# Antibody substitutions on the helix and strand of a PepSY domain

The antibody Fv covered a largely hydrophobic surface where an N-terminal helix lies beside a β-strand in its target, a PepSY domain-containing protein from Roseimicrobium. All structures and binding outcomes here came from computational prediction, and none was measured.

Target sequence: MIDPIKALQLALTKSEIDASDATEIVIYKDKVKNLWECSISTKESKQMEPGHIRVQVDEHGARIVEMR

Starting design: VH: QVQLVQSGAEVRKPGASVTVSCKTSGYTFDYIGIVWVRQAPGQGLEWMGVIFVGVDETYFAQKFKGRVTLTRDTSTSTVFMELSSLRSDDTAIYYCARFSFRIVLDPNSNDRAFWGQGTLVTVSS VL: DIVMTQSPLSLPVTPGEAASISCRSSQSVQLIVGFTLLDWYLQKPGQSPQLLIYLVSRRFTGVPHRFSGSGSGTEFTLKISRVEAEDVGVYYCMQFFTGFTFGQGTKVEIK

Predicted complex (target, then binder):
């Protein structure tokens, strides 16, 4: 199982978000789906729905999740 | 307001086990953990482990693997730390503290600011 | 594990003087996007630790402006511009990039 910091690093890399734009980062384990959820908010994303960018990380890699 | 209230002081003999409880108030999300840290007399702070309460996931410092068990009771909002095979150098004040990997720029939202009052555990023969 | 090394370990000060505490990590504790996972805590005599500075340089709510944090890479500094009697205690840096590691502590006391 991938540790939370490694998962966070993969999620941030996948998102390509500049550090100066990030205002909030949250990571937690989704036990049901057995993956890491990473939510990244920026000044721009906070002004749009859903207000953040989600990246899921598991043993297969990182993927951005669209929430429309 | 978040508060962490710990159980009272304990005295044990070497070879026994001890359990310290930490009751949390306030809102708990899946990303919230309770960290356990100890401080031997005259010594610094030493991390033992963390439990992420909502998902019941635990991580331990290498030194304490095999001796520390972290559990939770969601109905009472309480986390328990059990340390087994006690030795005299386990005499310390044990703290629980709130934690998350939530990184925010707003100072009013920091999850790492809240600590319990500490629990003295004395191990003597 | 990441080792955090503080200096000095004992810091007697005269009230009104400045104080400077350094903390060095054995490796980087910085995320790719630039956030550095390093906090400073103060433990006053007989009390639990309290958060003082988070993410290197940000003051927690209610912390006086005489406290400032700085640093980058593996070198970090906590400064107190004018030490007051209430600032007595042990100061710890802490990283949470890999596990949790505290520095040894710096005891600040009035001489």

Binder residues carry H: for the heavy chain or L: for the light chain, and target residues have no prefix. Numbering is sequential along each chain. Each trial was compared with the parent sequence, the best design up to that point.

At the start, CDR-H3 ran along the strand from Thr23 to Ile27, while CDR-H1 and CDR-H2 reached Val26, Tyr28, Lys29 and Lys31. The light chain covered the helix from Ile5 to Leu12.

## The start of the helix

Trial 1 made L:Phe97→Arg in CDR-L3, where the ring had rested on Ile5. Predicted binding was much stronger, and the substitution was kept. The arginine lay against Met1, and new contacts joined H:Phe52 to Pro4, H:Tyr59 to Asp3 and the L:Leu31 backbone to Gln9. A flexible, polar side chain may have suited the exposed terminus and let neighbouring loops settle.

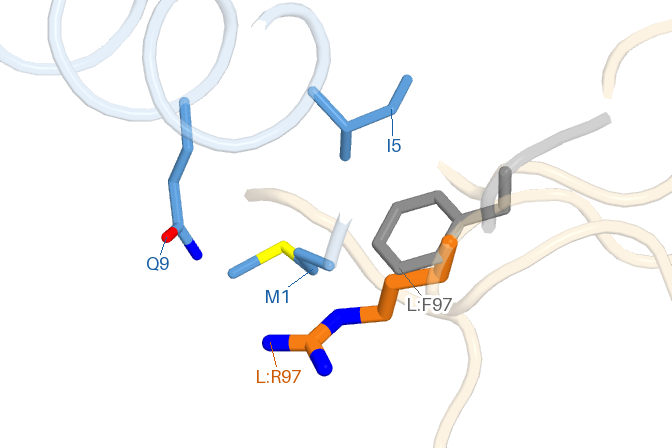
L:Phe97→Arg, with the old side chain in gray, the new one in orange, and target residues Met1, Ile5 and Gln9 in blue. Each close-up shows one of several predicted models, with close polar atoms joined by dashes; some don't hold up in repeat predictions, and the text doesn't count them.

In trial 2, H:Phe101→Tyr added a hydroxyl to a CDR-H3 ring that touched Pro4, Ile5 and Ile27. The design was predicted to bind far worse. The pose shifted, and of those partners tyrosine retained only Ile27. Burying a polar group among these nonpolar residues was probably costly.

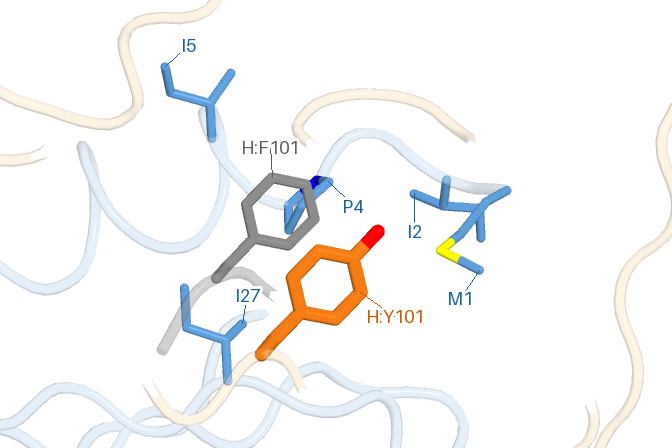
H:Phe101→Tyr among Met1, Ile2, Pro4, Ile5 and Ile27.

## Along the strand

Trial 3 introduced H:Ile103→Phe at a CDR-H3 position that formed a backbone hydrogen bond with Ile25. This was predicted to be helpful and entered the parent sequence. The bond survived, and the ring added contacts with Leu8 and Ile25, apparently filling hydrophobic space between helix and strand.

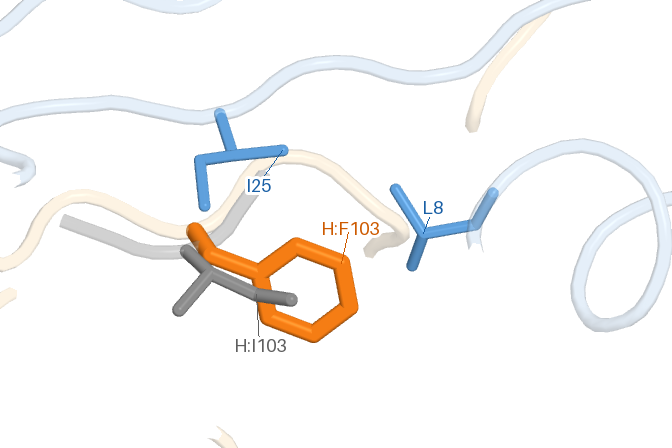
H:Ile103→Phe beside Leu8 and Ile25.

Trial 4 combined H:Leu105→Ser/L:Phe35→Leu. The CDR-H3 leucine had touched Ala22, Thr23 and Ile25, and the CDR-L1 phenylalanine had covered Leu12 and Ile25. Predicted binding was much weaker. Serine kept only the backbone hydrogen bond to Thr23, while the new leucine merely grazed Leu12, Ala19 and Ile25. Lost hydrophobic burial was the likely cause, although the two effects could not be separated.

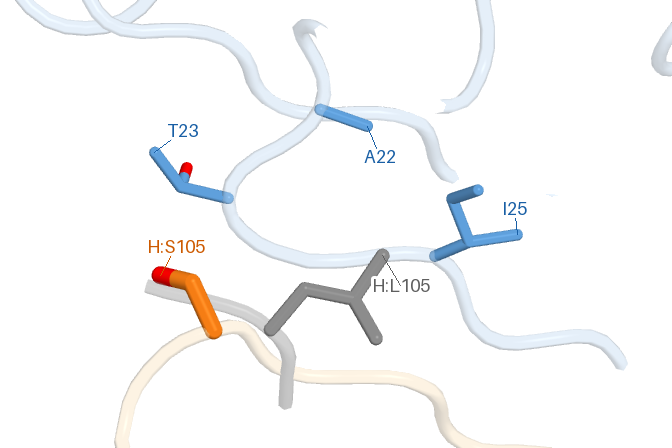
H:Leu105→Ser with Ala22, Thr23 and Ile25.

In trial 5, H:Val55→Ala/H:Pro107→Gly changed a CDR-H2 valine lying against Lys29 and Lys31 and a CDR-H3 proline without consistent target contact. The pair was predicted to bind better, and both substitutions were carried forward. Alanine touched only Lys29, glycine found no steady partner, and L:Phe35 gained contact with Leu8. These contacts did not clearly explain the gain, and neither substitution could be credited alone.

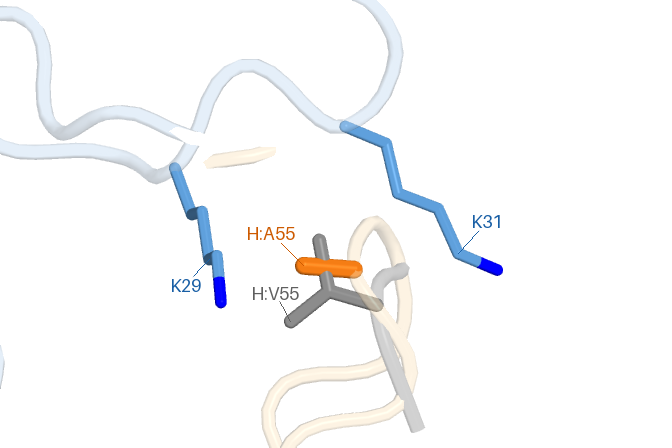
H:Val55→Ala near Lys29 and Lys31.

## The helix face and the Lys29 region

Trial 6, L:Leu31→Ala, shortened a CDR-L1 residue that contacted Leu8 and Gln9 and hydrogen-bonded to Gln9 through its backbone. The substitution was predicted to be harmful. Alanine touched Ile5 instead, and CDR-H2 lost some contact with Pro4 and Lys29. Leucine's reach probably helped seat the loop on the helix.

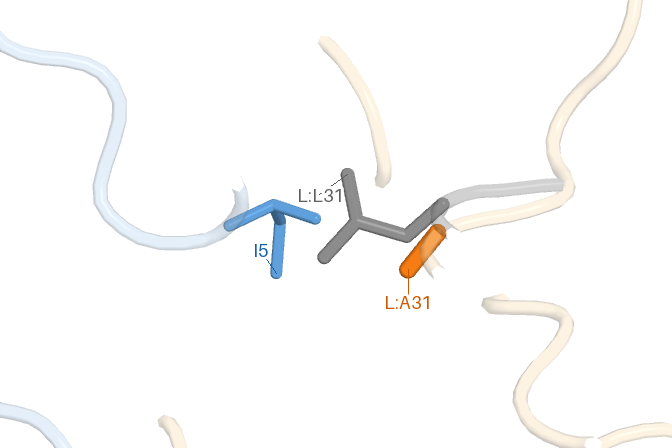
L:Leu31→Ala near Ile5, with the old binder overlaid on the new pose.

Trial 7 paired H:Ala55→Ser/L:Thr98→Glu. The alanine had rested against Lys29, and the CDR-L3 threonine had only brushed Met1. Predicted binding was essentially unchanged, so the parent sequence stayed. Serine still touched Lys29, while glutamate contacted Met1 and hydrogen-bonded to its backbone. At an exposed terminus, such a bond may simply replace one to water.

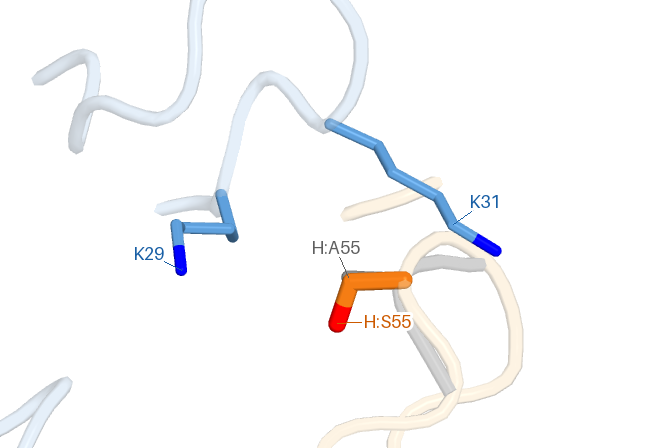
H:Ala55→Ser alongside Lys29 and Lys31.

Trial 8 repeated H:Phe101→Tyr in the updated parent sequence, where phenylalanine touched Ile5 and Ile27 and shared a backbone hydrogen bond with Ile27. Predicted binding was again much weaker. Tyrosine preserved those contacts and added Pro4, but H:Phe52 lost Pro4 and H:Tyr59 lost Ile2. The hydroxyl may have been poorly accommodated, disturbing its neighbours even with the ring in place.

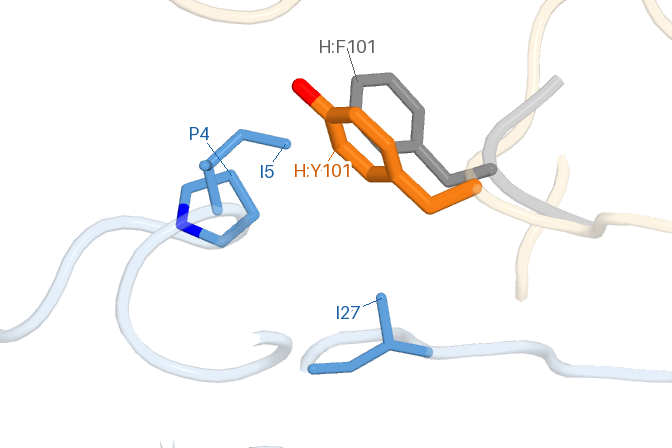
H:Phe101→Tyr with Pro4, Ile5 and Ile27.

In trial 9, H:Ala55→Phe put a large ring where alanine had touched only Lys29. It was predicted to be harmless but offered no clear gain and was not kept. The ring reached Tyr28, Lys29, Lys31 and Trp36. Since alanine, serine and phenylalanine fared similarly, extra contact at this edge seemed to be worth little.

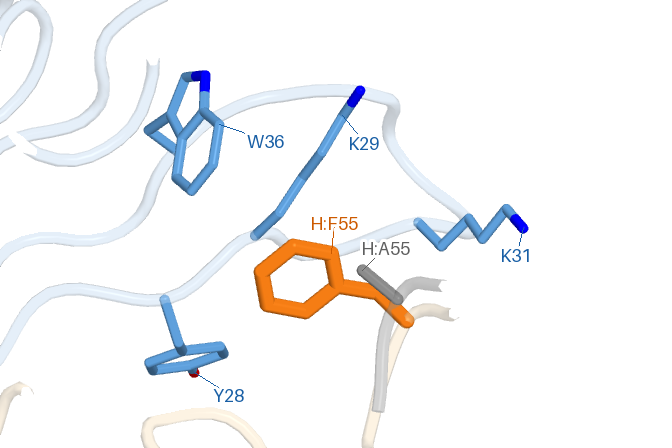
H:Ala55→Phe among Tyr28, Lys29, Lys31 and Trp36.

## Around Leu12 and Tyr28

Trial 10 made L:Ile32→Val, trimming a CDR-L1 side chain that lay on Leu12. The design was predicted to bind about as well, and isoleucine stayed. Valine still reached Leu12, suggesting that the extra carbon was dispensable.

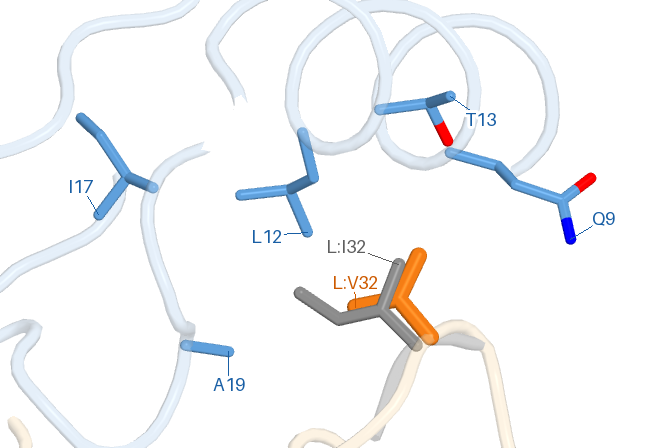
L:Ile32→Val with Gln9, Leu12, Thr13, Ile17 and Ala19.

Trial 11 tested H:Asp30→Pro in CDR-H1, where aspartate leaned on Tyr28. Predicted binding was weaker. Proline maintained that contact, but H:Tyr59 lost its contact with Ile2 and its hydrogen bond to Asp3. Proline's backbone constraint may have altered how the heavy-chain loops sat.

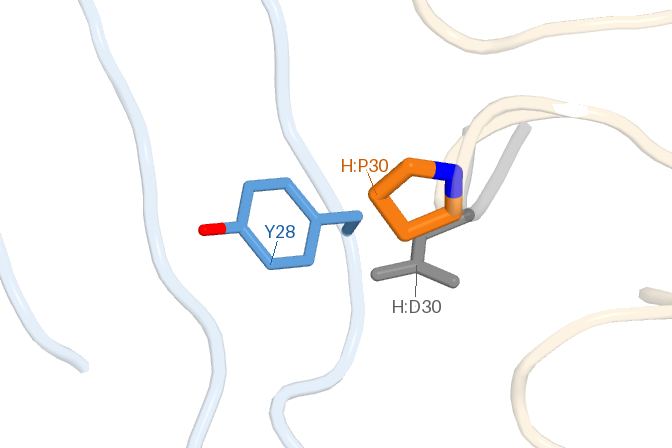
H:Asp30→Pro beside Tyr28.

In trial 12, L:Ile32→Pro replaced the isoleucine resting on Leu12. This was predicted to be very harmful. Proline touched Gln9 instead, and CDR-H2 contacts with Ile2 and Pro4 were lost. Because the similarly sized valine had been tolerated, the likely problem was proline's restricted backbone or missing amide hydrogen.

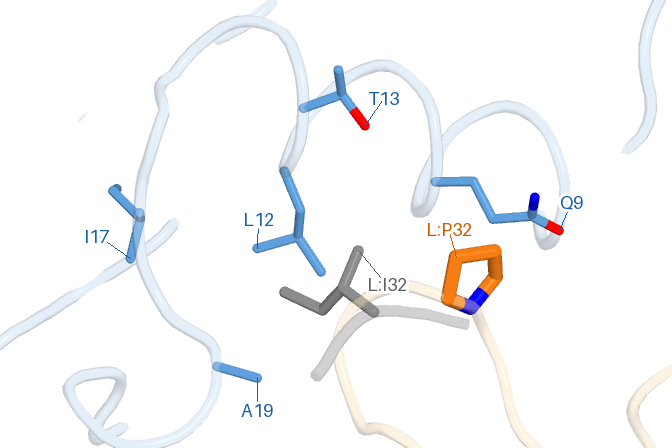
L:Ile32→Pro near Gln9, Leu12, Thr13, Ile17 and Ala19.

## The strand and its seam with the helix

Trial 13 joined H:Phe101→Tyr/L:Leu31→Met. Phenylalanine had contacted Ile5 and Ile27, and leucine Leu8 and Gln9. The combination was predicted to bind far worse. Both backbone hydrogen bonds remained, but tyrosine traded Ile5 for Pro4, and methionine lay on Ile5 and Leu8. Tyrosine's earlier results could account for the decline, leaving methionine's own effect unknown.

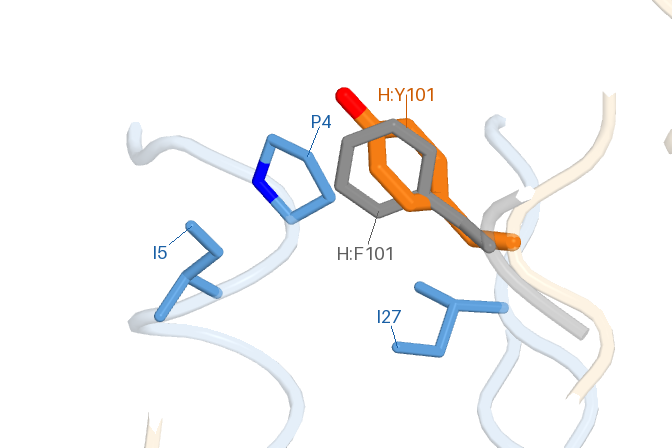
H:Phe101→Tyr next to Pro4, Ile5 and Ile27.

Trial 14, H:Arg102→Asn, changed a CDR-H3 residue that lay across Glu24 and Val26 and formed a salt bridge with Glu24. Weaker predicted binding followed. Asparagine touched both residues and hydrogen-bonded to Glu24, suggesting that a neutral bond could not fully replace the charge pairing.

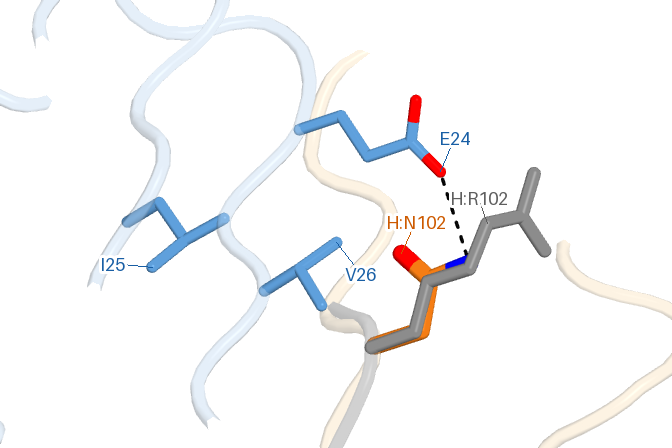
H:Arg102→Asn with Glu24, Ile25 and Val26.

In trial 15, L:Phe35→Trp enlarged the ring spanning Leu8, Leu12 and Ile25. Predicted binding was much weaker. Tryptophan kept Leu12 and Ile25 but exchanged Leu8 for Ala19, and H:Leu105 lost Ile25. The bulkier indole probably crowded a patch shared by both chains.

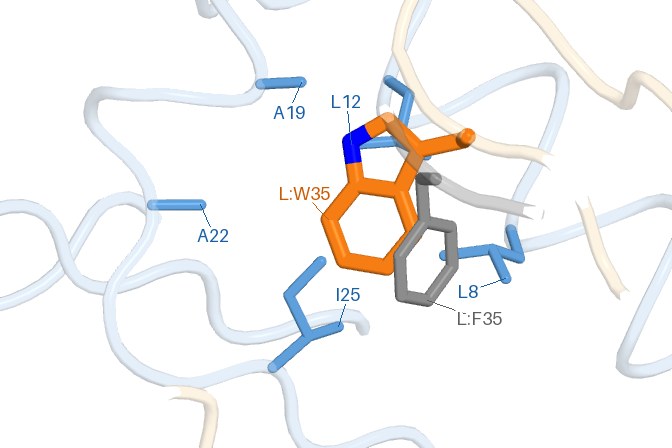
L:Phe35→Trp among Leu8, Leu12, Ala19, Ala22 and Ile25.

## The whole interface

The best design emerged from trial 5 and carried H:Val55→Ala/H:Ile103→Phe/H:Pro107→Gly/L:Phe97→Arg. Its interface was confidently modelled, and it was predicted to bind far better than the starting design.

Final design: VH: QVQLVQSGAEVRKPGASVTVSCKTSGYTFDYIGIVWVRQAPGQGLEWMGVIFVGADETYFAQKFKGRVTLTRDTSTSTVFMELSSLRSDDTAIYYCARFSFRFVLDGNSNDRAFWGQGTLVTVSS VL: DIVMTQSPLSLPVTPGEAASISCRSSQSVQLIVGFTLLDWYLQKPGQSPQLLIYLVSRRFTGVPHRFSGSGSGTEFTLKISRVEAEDVGVYYCMQFRTGFTFGQGTKVEIK

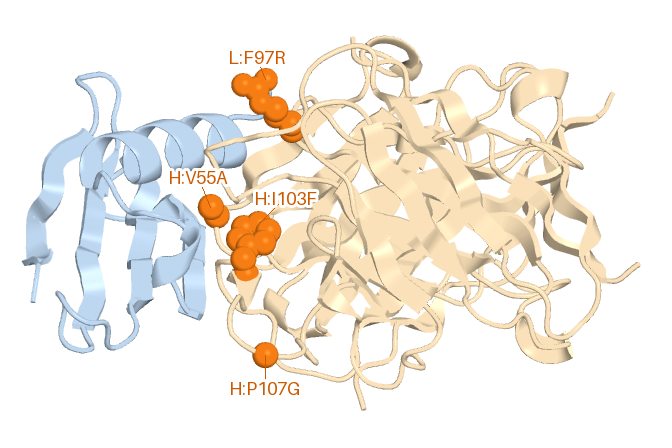
The final complex, with the target in pale blue, the binder in pale orange, and side chains that differ from the start as orange spheres.

The predictions favored a CDR-H3 backbone paired with the target strand at Thr23, Ile25 and Ile27, with closely fitted hydrophobic side chains alongside. These were H:Phe101 on Ile5 and Ile27, H:Phe103 on Ile25, and probably H:Leu105 near Ala22. A positive charge at H:102 suited Glu24.

On the helix, they favored leucine over alanine at L:31, isoleucine or valine at L:32, and phenylalanine at L:35. Arginine was strongly preferred to phenylalanine at L:97, beside Met1, whereas H:55 accepted both small and large side chains. The changes to avoid, according to the predictions, were tyrosine at H:101, tryptophan at L:35, proline at H:30 or L:32, and shrinking H:105 and L:35 together.